A surface made largely of nonpolar side chains poses a problem of shape: a binder must cover them closely while still accommodating the backbone groups and charges exposed among them. The site on aminoglycoside 6-adenylyltransferase, from the Terrabacteria group, was of this kind, with greasy strands, aspartates nearby and a leucine-bearing helix alongside. The binder was a nanobody. All structures and binding effects described here were predicted by a model, and experiments might show otherwise.

Target sequence: MRSEQEMLELIVHTAKDNDHIRAAMINGSRVNPNAQRDIFQDFDIIYFVTDIDSFTNDHTWIERFGEIMILQMPEAMGDPPATNDGHFAYLMQFMDGNRIDLTLFSLAKLSEF

Starting nanobody: QVQLVESGGGLVQAGGSLRLSCAASGRTSNVVMMGWFRQAPGKEREFVAAIIGESDTLYYADSVKGRFTISRDNAKNTVYLQMNSLKPEDTAVYYCAALPSHKERGGRRFTYYWGQGTQVTVSS

Predicted complex (target, then binder):
Amino acid sequence: MRSEQEMLELIVHTAKDNDHIRAAMINGSRVNPNAQRDIFQDFDIIYFVTDIDSFTNDHTWIERFGEIMILQMPEAMGDPPATNDGHFAYLMQFMDGNRIDLTLFSLAKLSEF
Amino acid sequence: QVQLVESGGGLVQAGGSLRLSCAASGRTSNVVMMGWFRQAPGKEREFVAAIIGESDTLYYADSVKGRFTISRDNAKNTVYLQMNSLKPEDTAVYYCAALPSHKERGGRRFTYYWGQGTQVTVSS
């Protein structure tokens, strides 16, 4: 099972390696001292991106986060699918017990107000 | 719930400067972005500048880059827009915006909160 430090380094490194990712936030149980802890680690992440389509046109880029057991993409899996809402989520459960809930937020939506 | 109060608007000659302030109150801990938008008479509201995330990443519209600077105080409850080299086309009502996010089942939700606006008028 990858450590908290290994997961955080991976999340930060991914954001730094991609010019479409302009900012990142880490939320969830890591920042709450009263949060229940166990051997499973949840990472709740927002990437602020220049455009969502650069990521969602080919979902394989998320494989760099690890070996995925379960993937949910709520915006793609609805009936009808929710697209172009300015955000897109990858909810990733990994084989090693880690979890990343990643939200992409489009900075392009700021120009549409 | 987030409440936003703008101040600092006024009349200024072209080439001049103004500093806008936006004081935020209420439930500000979940705010992931704060920024400024503007609306000129007869035009759509447009983005001006934002300060994003814990690292205070700055993001500007092309029309204001190099002239406007967004910043935030140490308590992170007040956001400023320093406007230099003002032009008549900068004349607008300037709105402060805050973007809290909330984790829900199946993803995060984002809701914009807006101030009342402050008038900026740049005379030629």
């Amino acid at each position: 099972m990858r450590s908290e430090q290994e997961m955080l380094e991976l999340i930060v490194h991914t954001a730094k390696d991609n010019d479409h990712i302009r900012a990142a936030m880490i939320n969830g149980s890591r920042v709450n001292p009263n949060a229940q802890r166990d051997i499973f680690q949840d990472f709740d992440i927002i990437y602020f991106v220049t455009d969502i389509d650069s990521f969602t046109n080919d979902h394989t880029w998320i494989e760099r986060f690890g070996e995925i057991m379960i993937l949910q993409m709520p915006e793609a899996m609805g009936d009808p699918p929710a697209t172009n809402d300015g955000h897109f989520a990858y909810l990733m459960q990994f084989m090693d017990g880690n979890r990343i809930d990643l939200t992409l937020f489009s900075l392009a939506k700021l120009s549409e107000f | 719930q987030v409440q936003l109060v703008e101040s600092g608007g006024g009349l200024v000659q072209a080439g001049g400067s103004l500093r806008l302030s936006c004081a935020a109150s209420g439930r500000t801990s979940n705010v992931v972005m704060m920024g400024w938008f503007r609306q000129a008479p007869g035009k759509e509201r447009e983005f001006v500048a934002a300060i994003i995330g814990e690292s205070d990443t700055l993001y500007y519209a092309d029309s204001v880059k190099g002239r406007f600077t967004i910043s935030r105080d140490n308590a992170k409850n007040t956001v400023y827009l320093q406007m230099n080299s003002l032009k008549p086309e900068d004349t607008a009502v300037y709105y402060c915006a805050a973007l809290p996010s909330h984790k829900e089942r199946g993803g995060r939700r984002f809701t914009y909160y807006w101030g009342q606006g402050t008038q900026v008028t740049v005379s030629s």

Residues are numbered sequentially along each chain, without an antibody numbering scheme. In the starting complex, the binder's CDR1 and CDR2 loops covered the target's strand residues Ala23, Met25 and Phe48. CDR3 lay across the target's Ile46, Thr103 and Phe105 and formed salt bridges with Asp44 and Asp101, while framework aromatics met the target's Leu110 and Phe113.

The first trial changed the binder's Met33 to Phe in CDR1, and Ile52 and Gly53 both to Met in CDR2. Computed binding fell sharply. Met33 had rested against the target's Phe105 and Leu110, Ile52 against Ala23 and Phe48, and Gly53 had grazed Met25. The variant had no reliable placement, so crowding by the bulkier or longer side chains was only a possible explanation.

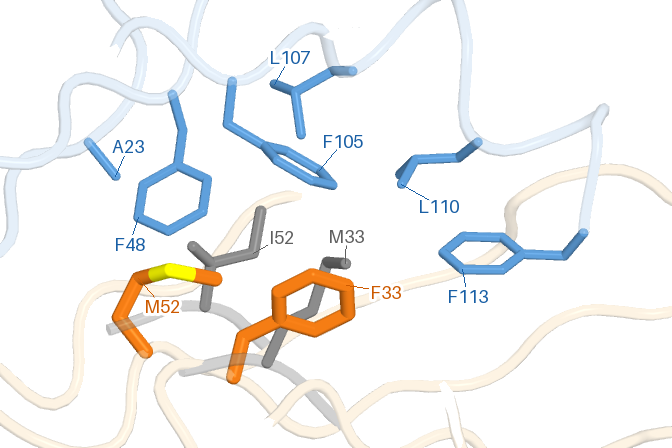
Met33 to Phe and Ile52 to Met near the target's Ala23, Phe48 and Phe105, with old side chains gray, new ones orange and target residues blue. Dashes in these pictures mark polar contacts in a single prediction; only those that persist from model to model count as bonds in the text.

The second trial combined Ile52 to Val, Gly53 to Ala and, in CDR3, Tyr112 to Leu. It ranked lower than the start. Val52 kept isoleucine's partners, Ala53 still only brushed the target's Met25, and Leu112 added the target's Leu110 to tyrosine's contact with Phe113. Elsewhere, however, the binder's Phe37 lost Phe113, Met33 traded Phe105 for Phe48, and Tyr59 traded Leu110 for Arg22. Even conservative changes had apparently disturbed the packing around them.

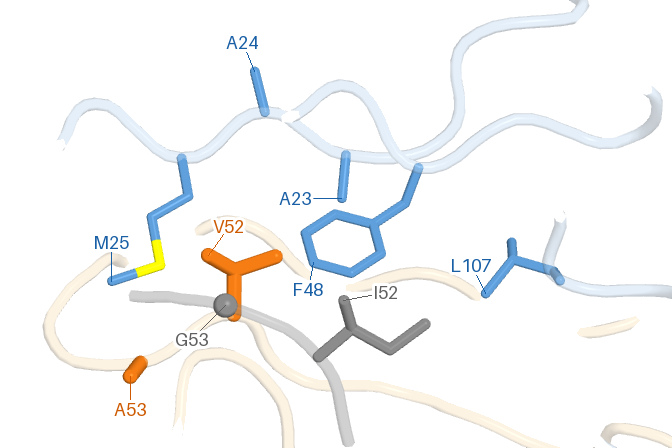
Ile52 to Val and Gly53 to Ala beside the target's Ala23, Met25 and Phe48.

Ile52 to Met, Arg108 to Ser and Tyr112 to Gly made up the third trial. Computed binding went far down, and no dependable complex emerged. In CDR3, Arg108 had paired with the target's Asp44 and lain along Ile46 and Thr103. Serine lacked the charge and reach for that role, and glycine had no side chain to offer Phe113, though neither could be blamed separately.

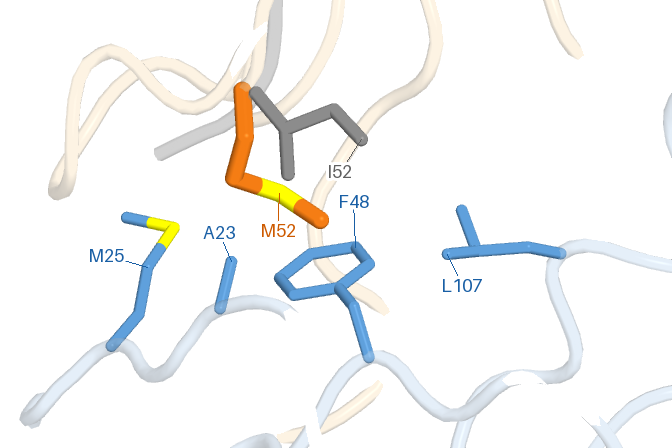
Ile52 to Met, laid onto the earlier pose, with the target's Ala23 and Phe48.

The fourth trial changed only Leu99 to Pro, near the base of CDR3, and the design ranked much lower. Leucine had sat against the target's Phe105; with proline, the binding geometry was uncertain. Proline shortens the nonpolar reach and constrains the backbone, and either effect might have unsettled the loop.

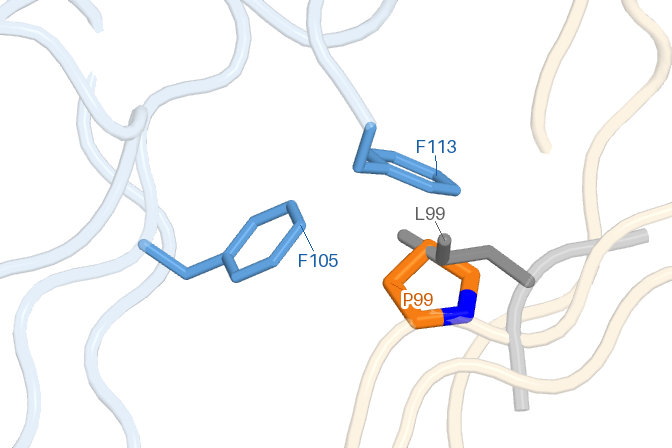
Leu99 to Pro beside the target's Phe105 and Phe113.

In the fifth trial Gly53 went to Leu, Lys103 to Tyr and Tyr112 to Met. The variant ranked far below the start and had no trustworthy pose. Lys103, in CDR3, had formed a salt bridge with the target's Asp101, which a neutral tyrosine could not reproduce. Leucine also added bulk beside the target's Met25, so the cause remained unresolved.

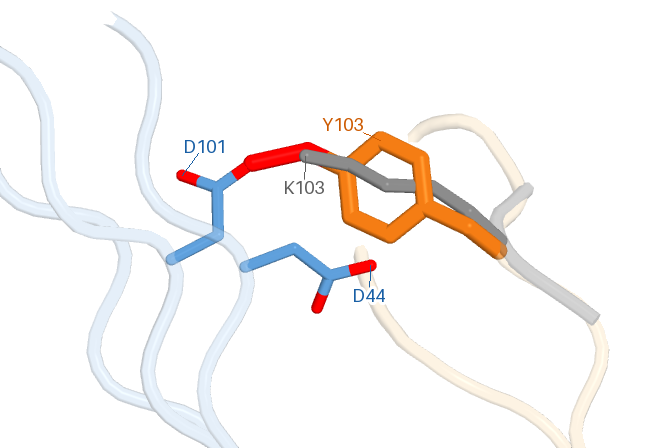
Lys103 to Tyr near the target's Asp44 and Asp101.

The sixth trial brought together Leu99 to Phe, Gly106 to Ala and Tyr112 to Ile, all in CDR3. Computed binding dropped steeply, with no convincing arrangement of the two proteins. The old residues had met the target's Phe105, Pro74 (only faintly) and Phe113, respectively. A larger ring or the loss of a flexible glycine could have altered the loop.

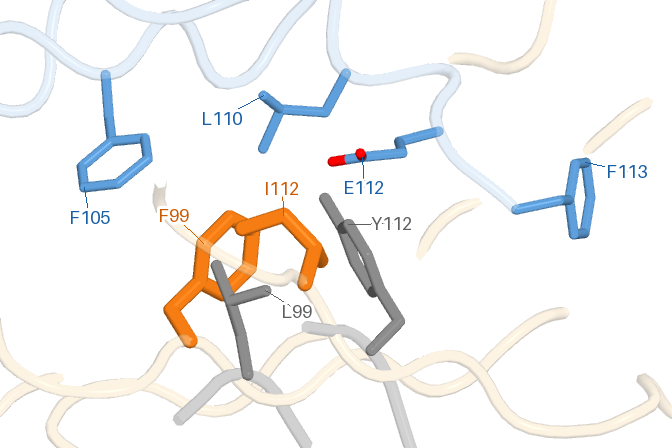
Tyr112 to Ile and Leu99 to Phe near the target's Phe105, Leu110 and Phe113.

The seventh trial took Tyr112 to Ile alone. Computed binding went up, and this became the working design. Isoleucine lay against the target's Phe113 as tyrosine had, while the binder's Met33 lost Phe105, so the contacts did not explain the gain. The result did suggest that the sixth trial's loss involved position 99, position 106 or both.

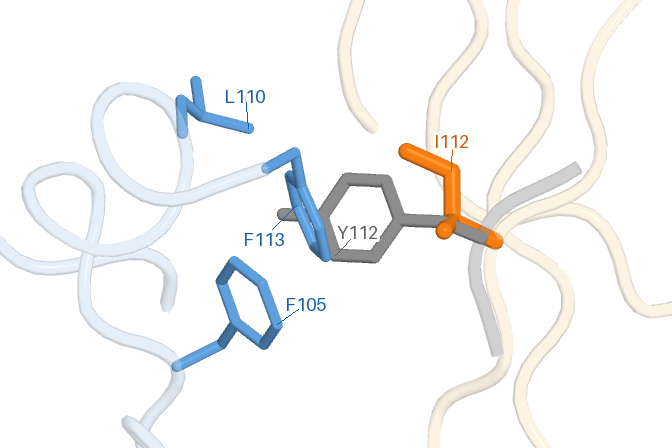
Tyr112 to Ile among the target's Phe105, Leu110 and Phe113.

The eighth trial changed Glu54 to Asn in CDR2 and Ile112 to Trp. The pair ranked higher and was carried forward. Glu54 had lain against the target's Met25 and Ile26. Asn54 kept both contacts and added hydrogen bonds to the backbone of Ile26 and, through its own backbone, to that of Ala24. A short amide, able to donate as well as accept hydrogen bonds, plausibly suited this exposed strand. Trp112 spanned the target's Leu110 as well as Phe113, while the binder's Met33 gained Phe48 and Phe105 and its framework Arg45 reached Phe113. Either change could have supplied the gain.

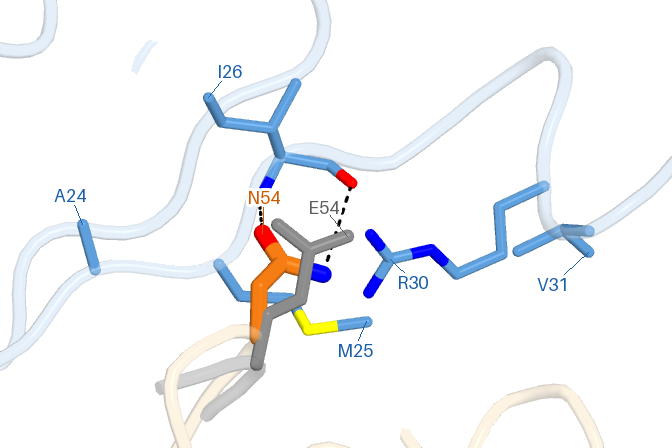
Glu54 to Asn beside the target's Ala24, Met25 and Ile26.

Trp112 to Phe was the sole change in the ninth trial, and it sent computed binding far down. The smaller ring kept the target's Phe113 but met Phe105 in place of Leu110, and the nanobody shifted. Its Phe37 and Arg45 both left Phe113, and Asn54 lost the bond to Ala24. Since isoleucine had earlier outranked tyrosine here, the particular fit seemed to matter more than size or aromatic character alone.

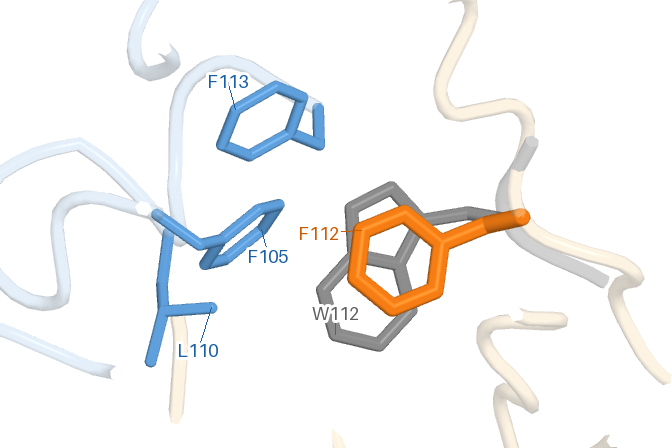
Trp112 to Phe with the target's Phe105, Leu110 and Phe113.

The tenth trial paired Asn30 to Phe in CDR1 with Gly53 to Thr, and ranked below the working design. Position 30 made no lasting contact in either form. Gly53 had skimmed the target's Ala24 and Met25, whereas Thr53 skimmed only Met25. Neighboring Asn54 lost both hydrogen bonds, and Arg45 lost the target's Phe113. The branched threonine may have kept CDR2 from lying close to the strand.

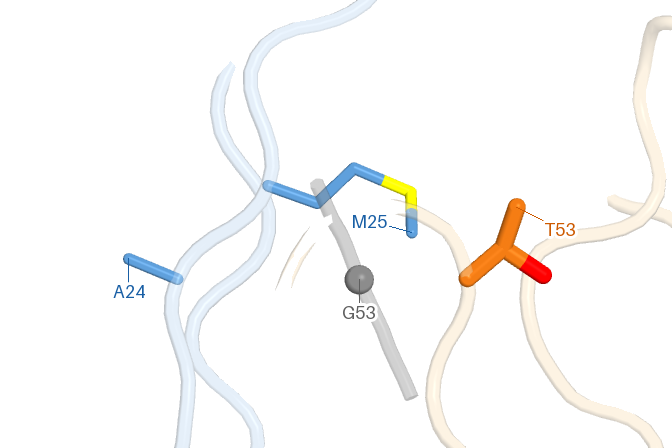
Gly53 to Thr next to the target's Ala24 and Met25.

With Ile52 to Arg, Asn54 to Phe and Leu99 to Pro, the eleventh trial ranked much lower. No credible pose was found. Arginine brought a charge to the position facing the target's nonpolar Ala23 and Phe48, and phenylalanine lacked the amide for bonding to Ile26. Proline had already been costly alone and might have sufficed to cause the loss.

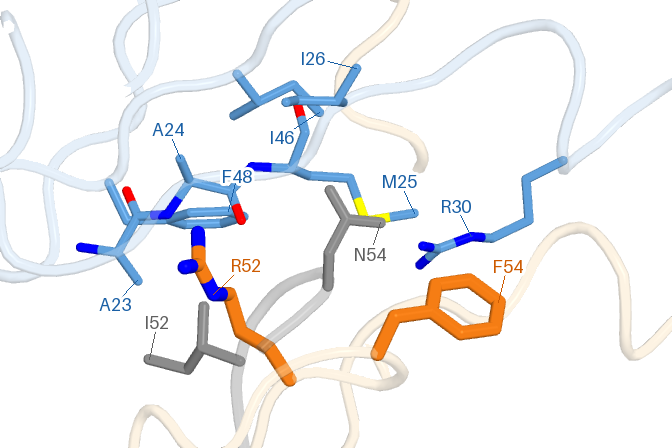
Ile52 to Arg and Asn54 to Phe, laid onto the earlier pose, with the target's Ala23, Ile26 and Phe48.

The twelfth trial changed Ile52 to Tyr by itself, and computed binding went down sharply. Tyrosine retained the target's Phe48 but exchanged Ala23 for Met25, and the binder moved. The space that held a compact, branched side chain probably could not take a ring without displacing the interface.

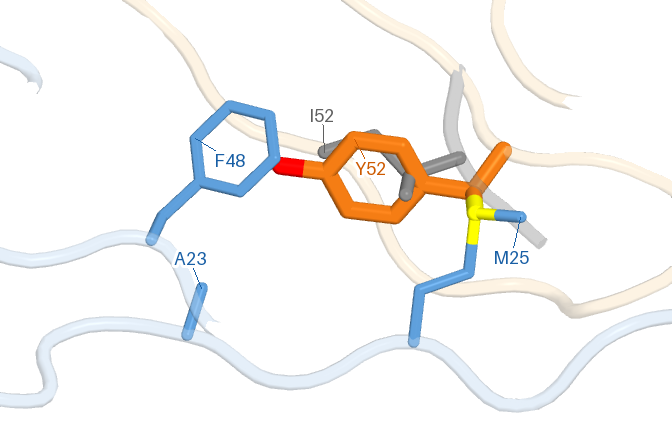
Ile52 to Tyr, with the old binder laid onto the new pose, near the target's Ala23, Met25 and Phe48.

In the thirteenth trial, Ile52 to Val, Thr57 to Gly and Gly106 to Lys together ranked lower. Valine again preserved contact with the target's Ala23 and Phe48. In CDR2, Thr57 had rested on Ala23, but glycine only brushed it and Arg22. Lys106 made fuller contact with the target's Pro74, while Arg45 lost Phe113. The added contact apparently did not offset thinner packing elsewhere.

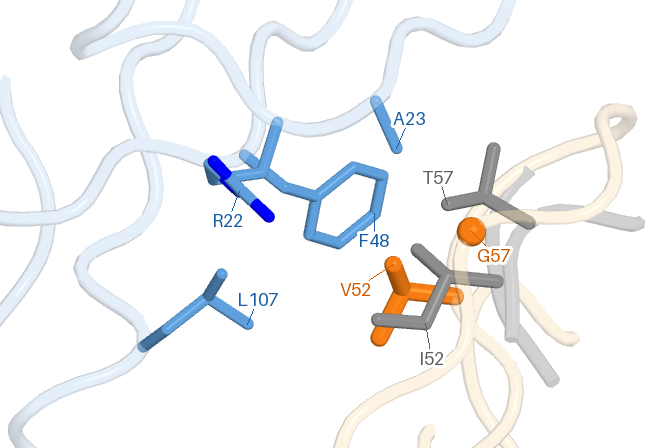
Ile52 to Val and Thr57 to Gly by the target's Arg22, Ala23 and Phe48.

The fourteenth trial changed Ile52 to Leu, Gly106 to Leu and Phe110 to Val. Computed binding fell a long way, leaving the pose in doubt. The binder's Phe110, in CDR3, had touched the target's Ile46, His87, Thr103 and Phe105, a spread that valine was unlikely to cover. The two leucines, one differently branched and one replacing a glycine, might also have contributed.

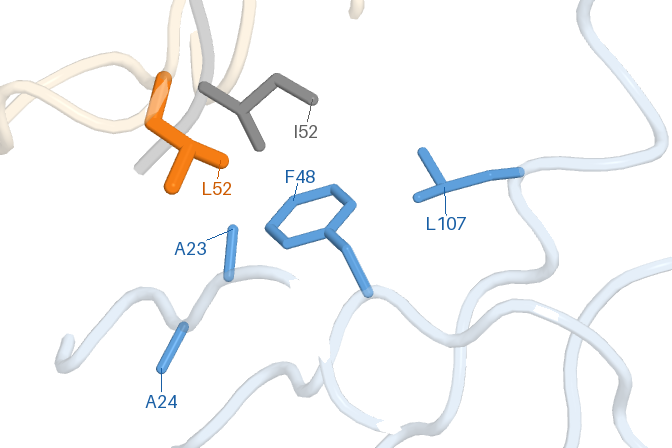
Ile52 to Leu, laid onto the earlier pose, beside the target's Ala23 and Phe48.

Asn54 to Tyr and Phe110 to Leu formed the fifteenth trial, which ranked far lower. Tyr54 held only the target's Met25, without asparagine's hydrogen bonds, and the binder's Leu110 retained only Phe105 of the ring's former partners. Arg45 also lost the target's Phe113, and Lys103 no longer packed against Asp101. Polar and nonpolar anchors had both been eroded, so their shares could not be separated.

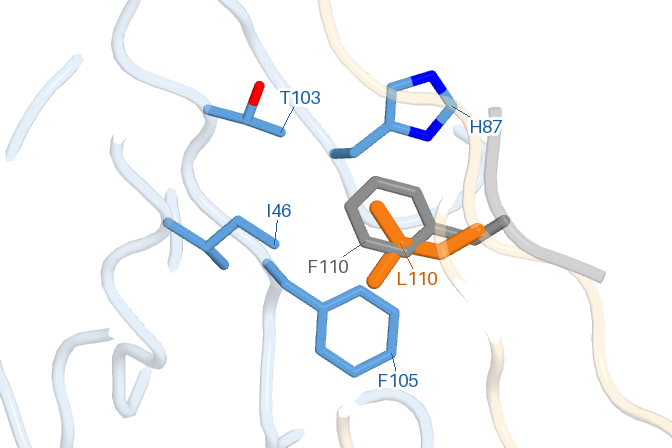
Phe110 to Leu among the target's Ile46, His87, Thr103 and Phe105.

The sixteenth trial changed Met33 to Leu, Ser55 to Leu and Arg108 to Lys. Computed binding rose, and all three were kept. In CDR2, Leu55 settled against the target's Ile26, where serine had made no steady contact. Lys108 preserved the salt bridge to Asp44 and the packing on Ile46 but let go of Thr103. Leu33 merely grazed the target's Leu110, giving up methionine's Phe48 and Phe105, and Lys103 lost its packing against Asp101. The new nonpolar contact at Ile26 was a plausible source of the gain, but no trial isolated it.

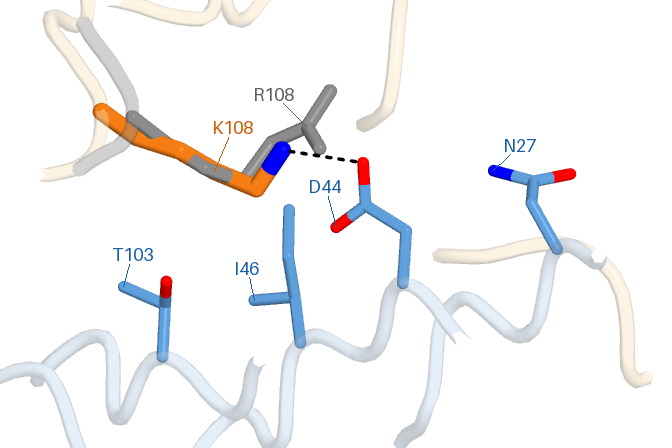
Arg108 to Lys near the target's Asp44, Ile46 and Thr103.

This design, carrying Leu33, Asn54, Leu55, Lys108 and Trp112, was the best overall. It ranked far higher than the start, with a confidently predicted interface in which Lys103 and Lys108 both paired with the target's Asp44.

Final nanobody: QVQLVESGGGLVQAGGSLRLSCAASGRTSNVVLMGWFRQAPGKEREFVAAIIGNLDTLYYADSVKGRFTISRDNAKNTVYLQMNSLKPEDTAVYYCAALPSHKERGGKRFTWYWGQGTQVTVSS

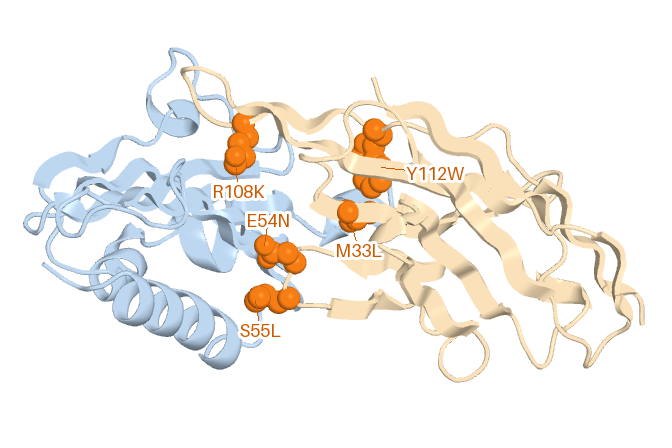
The final complex, with the target pale blue, the binder pale orange and the side chains that differ from the start as orange spheres.

For this target, the predictions favored close nonpolar packing supported by a few well-placed polar groups. The binder's Ile52 suited the target's Ala23 and Phe48, Leu99 suited Phe105, and Phe110 covered the patch from Ile46 to Phe105. Trp112 bridged the target's Leu110 and Phe113 alongside the framework aromatics. Along the target's strand from Ala24 to Ile26, the favored CDR2 combination was glycine at 53, a small hydrogen-bonding amide at 54 and leucine at 55, while long, positive side chains at 103 and 108 matched the aspartates.

The clearest changes to avoid, each heavily penalized alone in the predictions, were tyrosine at 52, proline at 99 and phenylalanine in place of Trp112. Enlarging Gly53, putting a ring at 54, shrinking Phe110 or removing either positive charge also accompanied lower computed binding, though only in combination with other changes.